# Fitting an antibody to ribosome-binding factor A

The target, gammaproteobacterial ribosome-binding factor A: MPKDFSRTSRLGEQIQREVARMIQFDMKDPRLGLVTLNYVKVAKDLGYADLYFTVMGARGESDAEIRTQTSRILNDAAGYLRSELARILTTRVTPQLRFHYDESMDRGHHLTGLIKRAMAEDALHEKDSDKD

The starting antibody Fv: VH: EVQLVQSGAEVKKPGESLKISCKGSGYNFTSGWIGWVRQMPGKGLEWMGIINPAFGFTRYSPSFQGQVTISADKSITTAYLQWSSLKASDTAMYYCARYRFLSSGPHIHWGQGTLVTVSS VL: DIVMTQTPLSSPVTLGQPASISCRSSQSVEFFFGDIMLYWLQQRPGQPPRLLIYEVSNRASGVPDRFSGSGAGTDFTLKISRVEAEDVGVYYCMQLLQEPYTFGGGTKVEIK

This is the structural model for those sequences.
Amino acid sequence: MPKDFSRTSRLGEQIQREVARMIQFDMKDPRLGLVTLNYVKVAKDLGYADLYFTVMGARGESDAEIRTQTSRILNDAAGYLRSELARILTTRVTPQLRFHYDESMDRGHHLTGLIKRAMAEDALHEKDSDKD
Amino acid sequence: EVQLVQSGAEVKKPGESLKISCKGSGYNFTSGWIGWVRQMPGKGLEWMGIINPAFGFTRYSPSFQGQVTISADKSITTAYLQWSSLKASDTAMYYCARYRFLSSGPHIHWGQGTLVTVSS
Amino acid sequence: DIVMTQTPLSSPVTLGQPASISCRSSQSVEFFFGDIMLYWLQQRPGQPPRLLIYEVSNRASGVPDRFSGSGAGTDFTLKISRVEAEDVGVYYCMQLLQEPYTFGGGTKVEIK
């Protein structure tokens, strides 16, 4: 495989892993549902990284509202997340982060039903009992 | 180089309020989160809750929700644990800890502890 | 809540001999990407806890190589290959996968 393709693929996997950990463990934003980063695409010039996510929301929220709110929260936090990434990445340039809802997951609407049941059973640990 | 320095020991009576502090130095205070851990005399460790100083968000263990308040002041790099009305059962050692969860390994650093004694 | 169960409660050990501490979680502590959010702490007498091992098997900075961690699934082990006098204290396992974060009950290592 070409070295440049392998490098950006490995960088994308590293960004995916680190950003997923930061969303889950560091941000602690009570408005976020259960966010899953499905994949990351890094531009060849390292100028930006596009992160594709799905989310399971709190009970009672519509899918459209959850998508819009989550996209807004994650993109508003992109600067914070990029700053934390810069402390780890060995590249001279840390990509700008852009978050996109993963539209391909909507085509699997049966999976959405299974996710909702899993959310109810797991009693989402991120369901916010801590209202500021 | 990371240091967490906690306020001194406290001796209080039931019903009194108390606010103890944890001052961080040697790192960017808004990087990661600060948690509080209780250790009752002769017992193990209990996680109480956390704050993210970058955003001000707090989360509590259900066992401590509504019983304590966690806060932070970024301008003086200090986190706080606070009771509005102490009980004798609050007698314990209280530790603050700083956590980061990057893939290069979480760095957990502990304060020296604050002994709180609540007795009539 | 994820319950962390440690055994033994007390481990008296002859100086220079190995010690082994077990920790079992009531459910998986694995995050995405195979990251297992299992940690070991040491608390020497009269001192705050100190991080020894993060994510099952990685030694924290300044931790001697006589300390090692291992495990999979819900079963984890901390080993001290040759116990030294400075290793006396209480050892805790801890999970950081989900709130409330929870600790094992502790294992006291002492020289007999």

The site spans a target helix running through Q16 to D26, the following loop from M27 to P30, and a helical patch bearing Y80, E84, R87 and I88. Numbering is sequential along each chain. All structures and binding effects here come from computation, not measurement. Each variant is built on and compared with the current lead, initially the starting antibody.

## Around the target's R21 helix

Does heavy-chain S31G/F57Y/R100N/F101I make the antibody stick better? No, predicted binding is far worse. In the current lead, heavy-chain S31 and R100 engage target E84, heavy-chain F57 rests on target D29 and P30, and heavy-chain F101 meets target F25. The variant cannot be placed reliably, and no single change can be blamed.

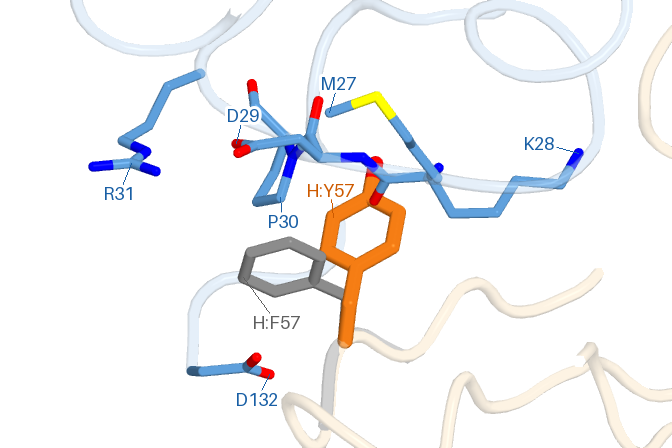
Heavy-chain F57Y overlaid on the earlier pose near target D29 and P30, with the old side chain gray, the new one orange and target residues blue. Here and below, any dashes link polar atoms that lie close in one sampled model; the text follows the consensus of the predictions, so the two can differ.

Does light-chain D35Q make a better binder? No, it is predicted to make a worse one. This CDR-L1 aspartate forms salt bridges with target R17 and R21. Glutamine still touches both and hydrogen-bonds to R21, but losing the negative charge probably weakens the attraction. Heavy-chain F101 also loses its backbone hydrogen bond to target R21.

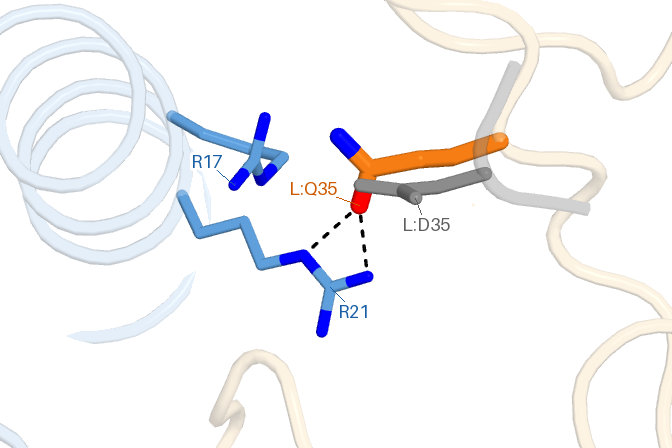
Light-chain D35Q beside target R17 and R21.

What does light-chain F31L do to binding? It greatly impairs predicted binding. The CDR-L1 phenylalanine lies across target A20, R21, Q24 and F25, whereas leucine yields no dependable pose. Both are hydrophobic, so the ring's broad, flat shape seems to matter.

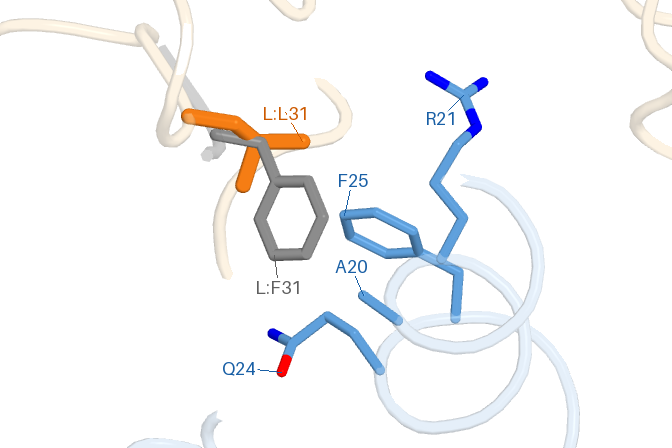
Light-chain F31L overlaid on the earlier pose at target A20, R21, Q24 and F25.

## CDR-H2 and CDR-L1

Does heavy-chain F55V tighten the hold on the target? No, modelled binding is much worse. The CDR-H2 phenylalanine sits against target Y80, and with valine the docking becomes uncertain. A short, branched side chain probably cannot replace this contact between aromatic residues.

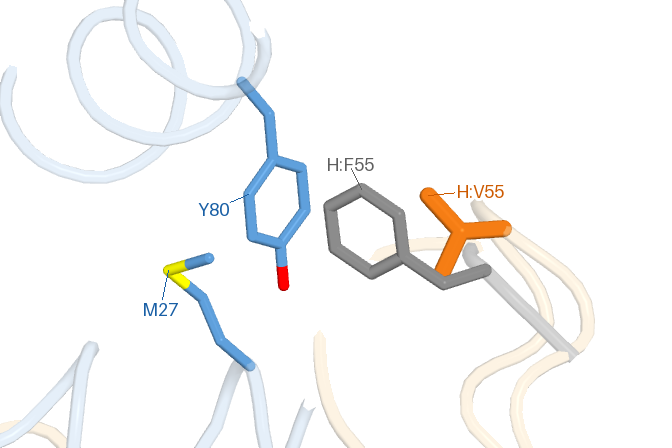
Heavy-chain F55V beside target M27 and Y80.

Is the antibody a better binder with light-chain F32Q? Yes, it is predicted to be, and this variant becomes the current lead. The phenylalanine has no consistent target partner, while glutamine reaches target T36 on a nearby strand. A flexible polar group may suit this edge better than an unused ring. The gain comes even though heavy-chain R100 loses its salt bridge to target E84.

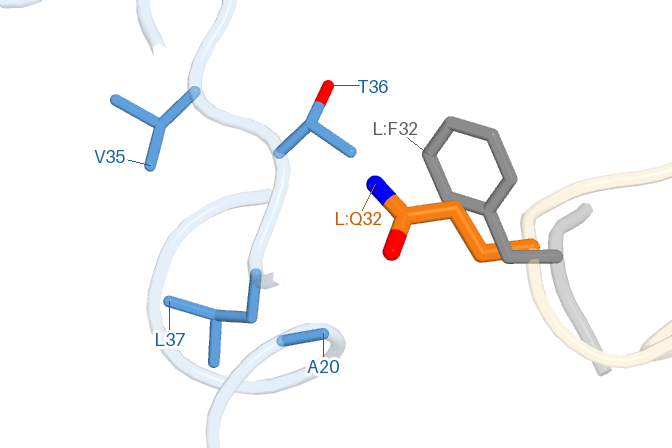
Light-chain F32Q near target A20, V35, T36 and L37.

How does heavy-chain N52S affect binding? It severely impairs computed binding. This CDR-H2 asparagine hydrogen-bonds to the backbone of target D26 and M27. The serine variant has no trustworthy pose, perhaps because serine, though polar, is too short to reach that backbone.

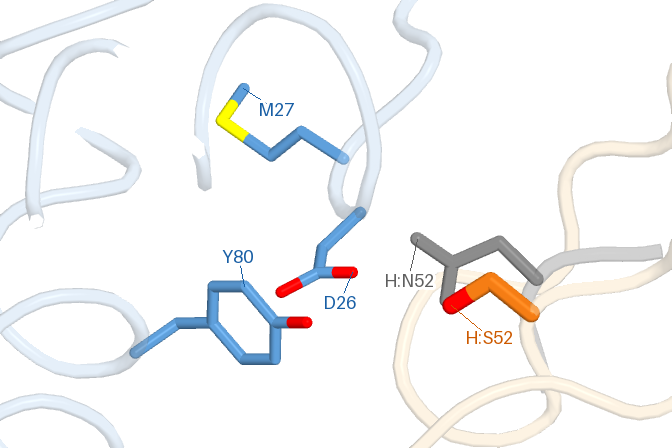
Heavy-chain N52S overlaid on the earlier pose near target D26, M27 and Y80.

## Around target F25 and the adjoining loop

Does light-chain F31L/M37L/L97Y/E99D help the antibody stick? No, predicted binding is far worse. In the current lead, light-chain F31 and M37 press against target F25, light-chain L97 grazes it, and light-chain E99 pairs with target K28. The new contacts are unresolved. Light-chain F31L is damaging alone and could explain the result, so its companions cannot be judged.

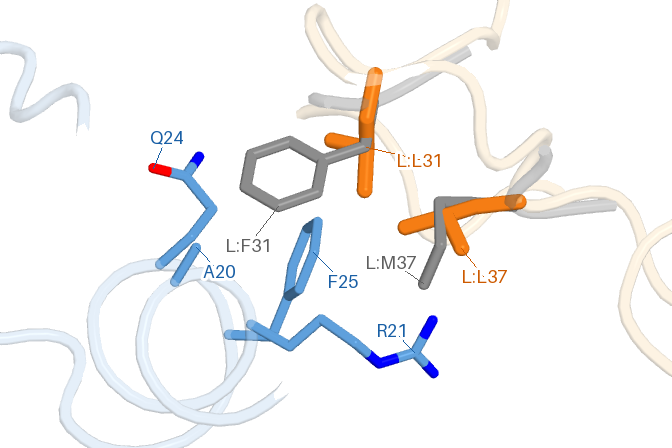
Light-chain F31L/M37L overlaid on the earlier pose at target A20, R21, Q24 and F25.

Does light-chain L96Y make a better binder? No, predicted binding is about the same, and the change is not kept. Both side chains at this CDR-L3 position only brush target F25, so the larger ring appears to add little. Heavy-chain R100 regains its salt bridge to target E84 without evident benefit.

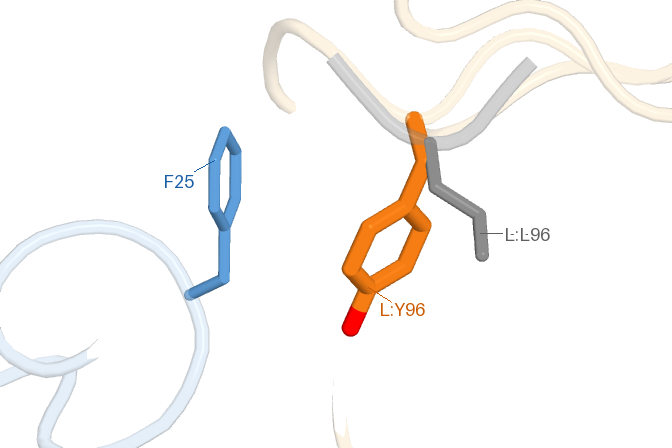
Light-chain L96Y beside target F25.

What do heavy-chain F57P/F101Y and light-chain F33V/E99I do together? They sharply impair modelled binding, leaving the pose uncertain. Heavy-chain F57 covers target D29 and P30 in the current lead, and light-chain F33 covers target Q16, R17 and A20. Both rings disappear, as does the charge pairing with target K28, while the heavy-chain ring against target F25 gains a hydroxyl. Any of these could contribute.

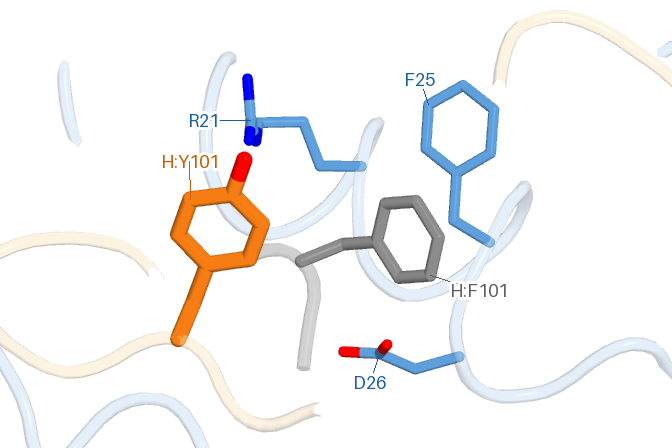
Heavy-chain F101Y overlaid on the earlier pose near target R21, F25 and D26.

Does heavy-chain S31Q/W33I/Y99R with light-chain F33D improve the grip? No, binding is expected to be far worse. The original heavy-chain residues contact target E84, F25 and D26, and light-chain F33 lies along the target helix. A charged aspartate may be a poor neighbor for target A20, but with combined changes and no reliable structure, the cause stays open.

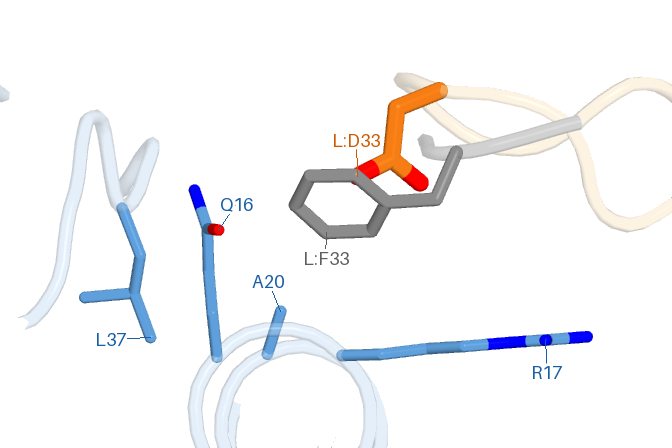
Light-chain F33D overlaid on the earlier pose near target Q16, R17, A20 and L37.

Does heavy-chain N28T/W33T/F57H with light-chain V56L make a better binder? Yes, it is predicted to be far better, and it becomes the current lead. In CDR-H1, heavy-chain T28 adds a hydrogen bond to the existing contact with target R87. Heavy-chain T33 stays against target D26 but gives up tryptophan's bond to the target F25 backbone. Heavy-chain H57, a ring with polar nitrogens, covers target K28 through P30 and hydrogen-bonds to D29. Light-chain position 56 has no lasting contact either way.

Elsewhere, heavy-chain N52 trades its bond to target M27 for one to Y80. Light-chain L97 gains a backbone hydrogen bond to target Q24, and heavy-chain F101 loses one to target D26. The polar groups may fit better overall, but no single change earns the credit.

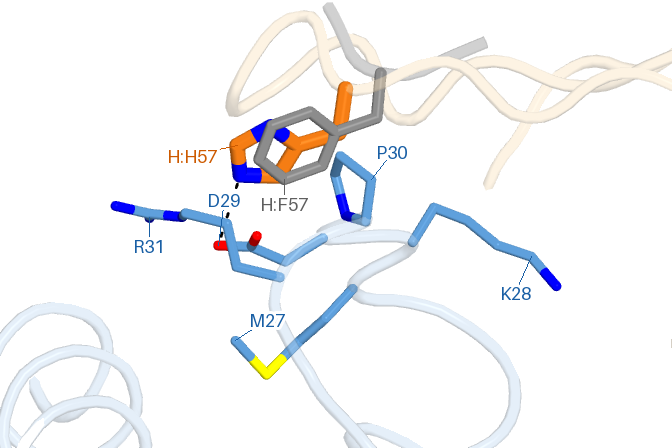
Heavy-chain F57H against the target stretch from M27 to R31.

## CDR-L2, CDR-H3 and their surroundings

What does light-chain E55G do to binding? It leaves predicted binding roughly unchanged and is not carried forward. Glycine removes the CDR-L2 salt bridge to target R21, and light-chain Q32 loses the hydrogen bond it now makes to the target L37 backbone. Light-chain D35 also pairs with target R21, which may cushion the loss.

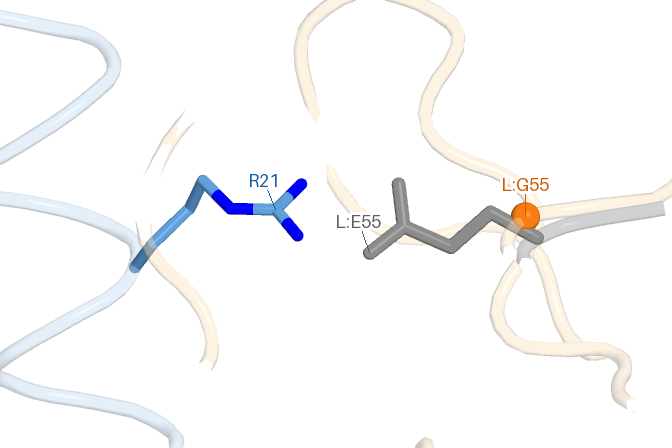
Light-chain E55G beside target R21.

Does heavy-chain H57F/S104P with light-chain Q32A/L56V make the antibody stick better? No, computed binding stays about level, and the current lead stands. Hydrogen bonds to target D29 and L37 vanish, along with a faint contact with I88, while heavy-chain N52 regains its bond to target M27.

Since heavy-chain 57 and light-chain 56 revert here, the earlier large gain may owe more to heavy-chain N28T/W33T. Likewise, removing phenylalanine from light-chain 32 may matter more than adding glutamine. Compensation among the changes remains possible.

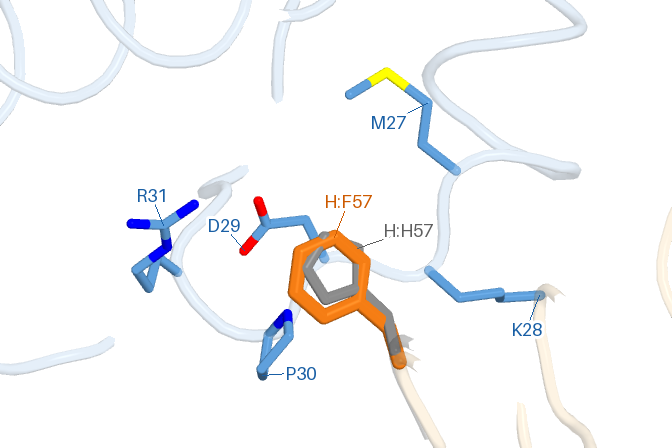
Heavy-chain H57F beside target K28, D29 and P30.

Is the binder better with heavy-chain R100V? No, it is predicted to be worse. This CDR-H3 arginine only skims target R87 and I88, and valine makes no persistent contact, so the cost may be indirect. Heavy-chain T28 and L102 lose packing against target R87 and M22 respectively, and heavy-chain F101 loses its backbone bond to target R21. New contacts from heavy-chain S31 and F101 apparently do not compensate.

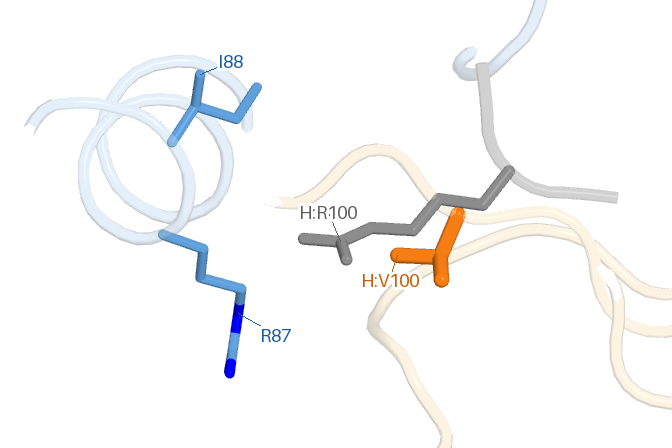
Heavy-chain R100V beside target R87 and I88.

How does heavy-chain T28S/H57F/S103A/S104R affect binding? It strongly impairs predicted binding, and no convincing pose emerges. Heavy-chain S103 holds target E18 through both backbone and hydroxyl, and alanine lacks the hydroxyl. The variant also trims the side chain at target R87, removes the histidine that bonds to D29, and puts a bulky positive charge near I88. Heavy-chain H57F is tolerated in another combination, making the other changes likelier causes.

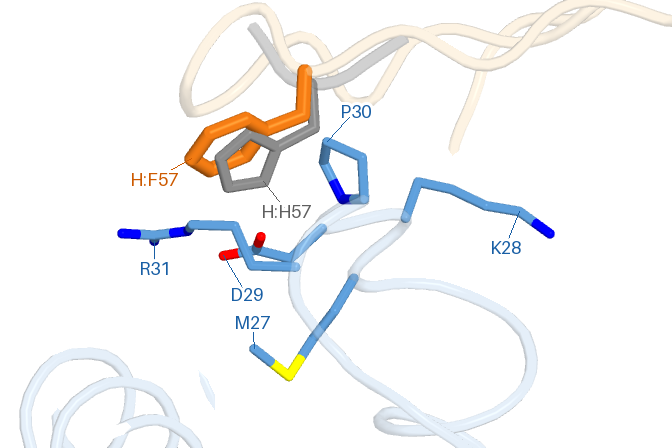
Heavy-chain H57F overlaid on the earlier pose near target K28, D29 and P30.

Does heavy-chain R59W/L102R with light-chain F31K/L97Y strengthen the hold? No, modelled binding is far worse. Heavy-chain L102 nestles among target E18, M22 and I88, and light-chain F31 lies beside target R21 and F25, so positive charges plausibly disrupt both hydrophobic contacts. The other changes alter partners of target K28 and Q24. The variant's placement is unclear, and these effects cannot be separated.

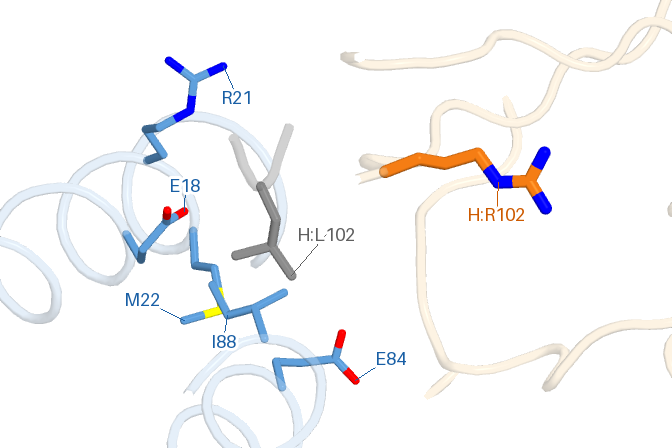
Heavy-chain L102R overlaid on the earlier pose near target E18, M22 and I88.

## The whole interface

The best design carries heavy-chain N28T/W33T/F57H and light-chain F32Q/V56L, and is predicted to bind far better than the start, with a confidently modelled interface.

Its sequence: VH: EVQLVQSGAEVKKPGESLKISCKGSGYTFTSGTIGWVRQMPGKGLEWMGIINPAFGHTRYSPSFQGQVTISADKSITTAYLQWSSLKASDTAMYYCARYRFLSSGPHIHWGQGTLVTVSS VL: DIVMTQTPLSSPVTLGQPASISCRSSQSVEFQFGDIMLYWLQQRPGQPPRLLIYELSNRASGVPDRFSGSGAGTDFTLKISRVEAEDVGVYYCMQLLQEPYTFGGGTKVEIK

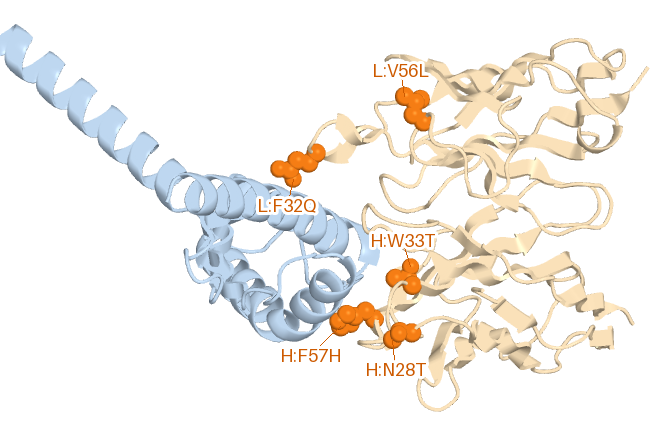
The final complex, with the target pale blue, the binder pale orange and side chains that differ from the start as orange spheres.

The predictions favor aromatic rings at light-chain 31, against target A20 to F25, and heavy-chain 55, against target Y80. They also favor asparagine at heavy-chain 52 to reach the target backbone, an acid at light-chain 35 for target R21, and arginine over valine at heavy-chain 100. At light-chain 32, glutamine is preferred to phenylalanine. Single changes support each of these choices.

Combined changes more tentatively favor threonines at heavy-chain 28 and 33, hydrophobic side chains at heavy-chain 102 and light-chain 33, and a hydroxyl at heavy-chain 103 for target E18. Light-chain 55 and 96 show some freedom. The predictions argue against shrinking the rings at light-chain 31 and heavy-chain 55, shortening heavy-chain N52, neutralizing light-chain D35 and, less certainly, placing charges in the hydrophobic contacts.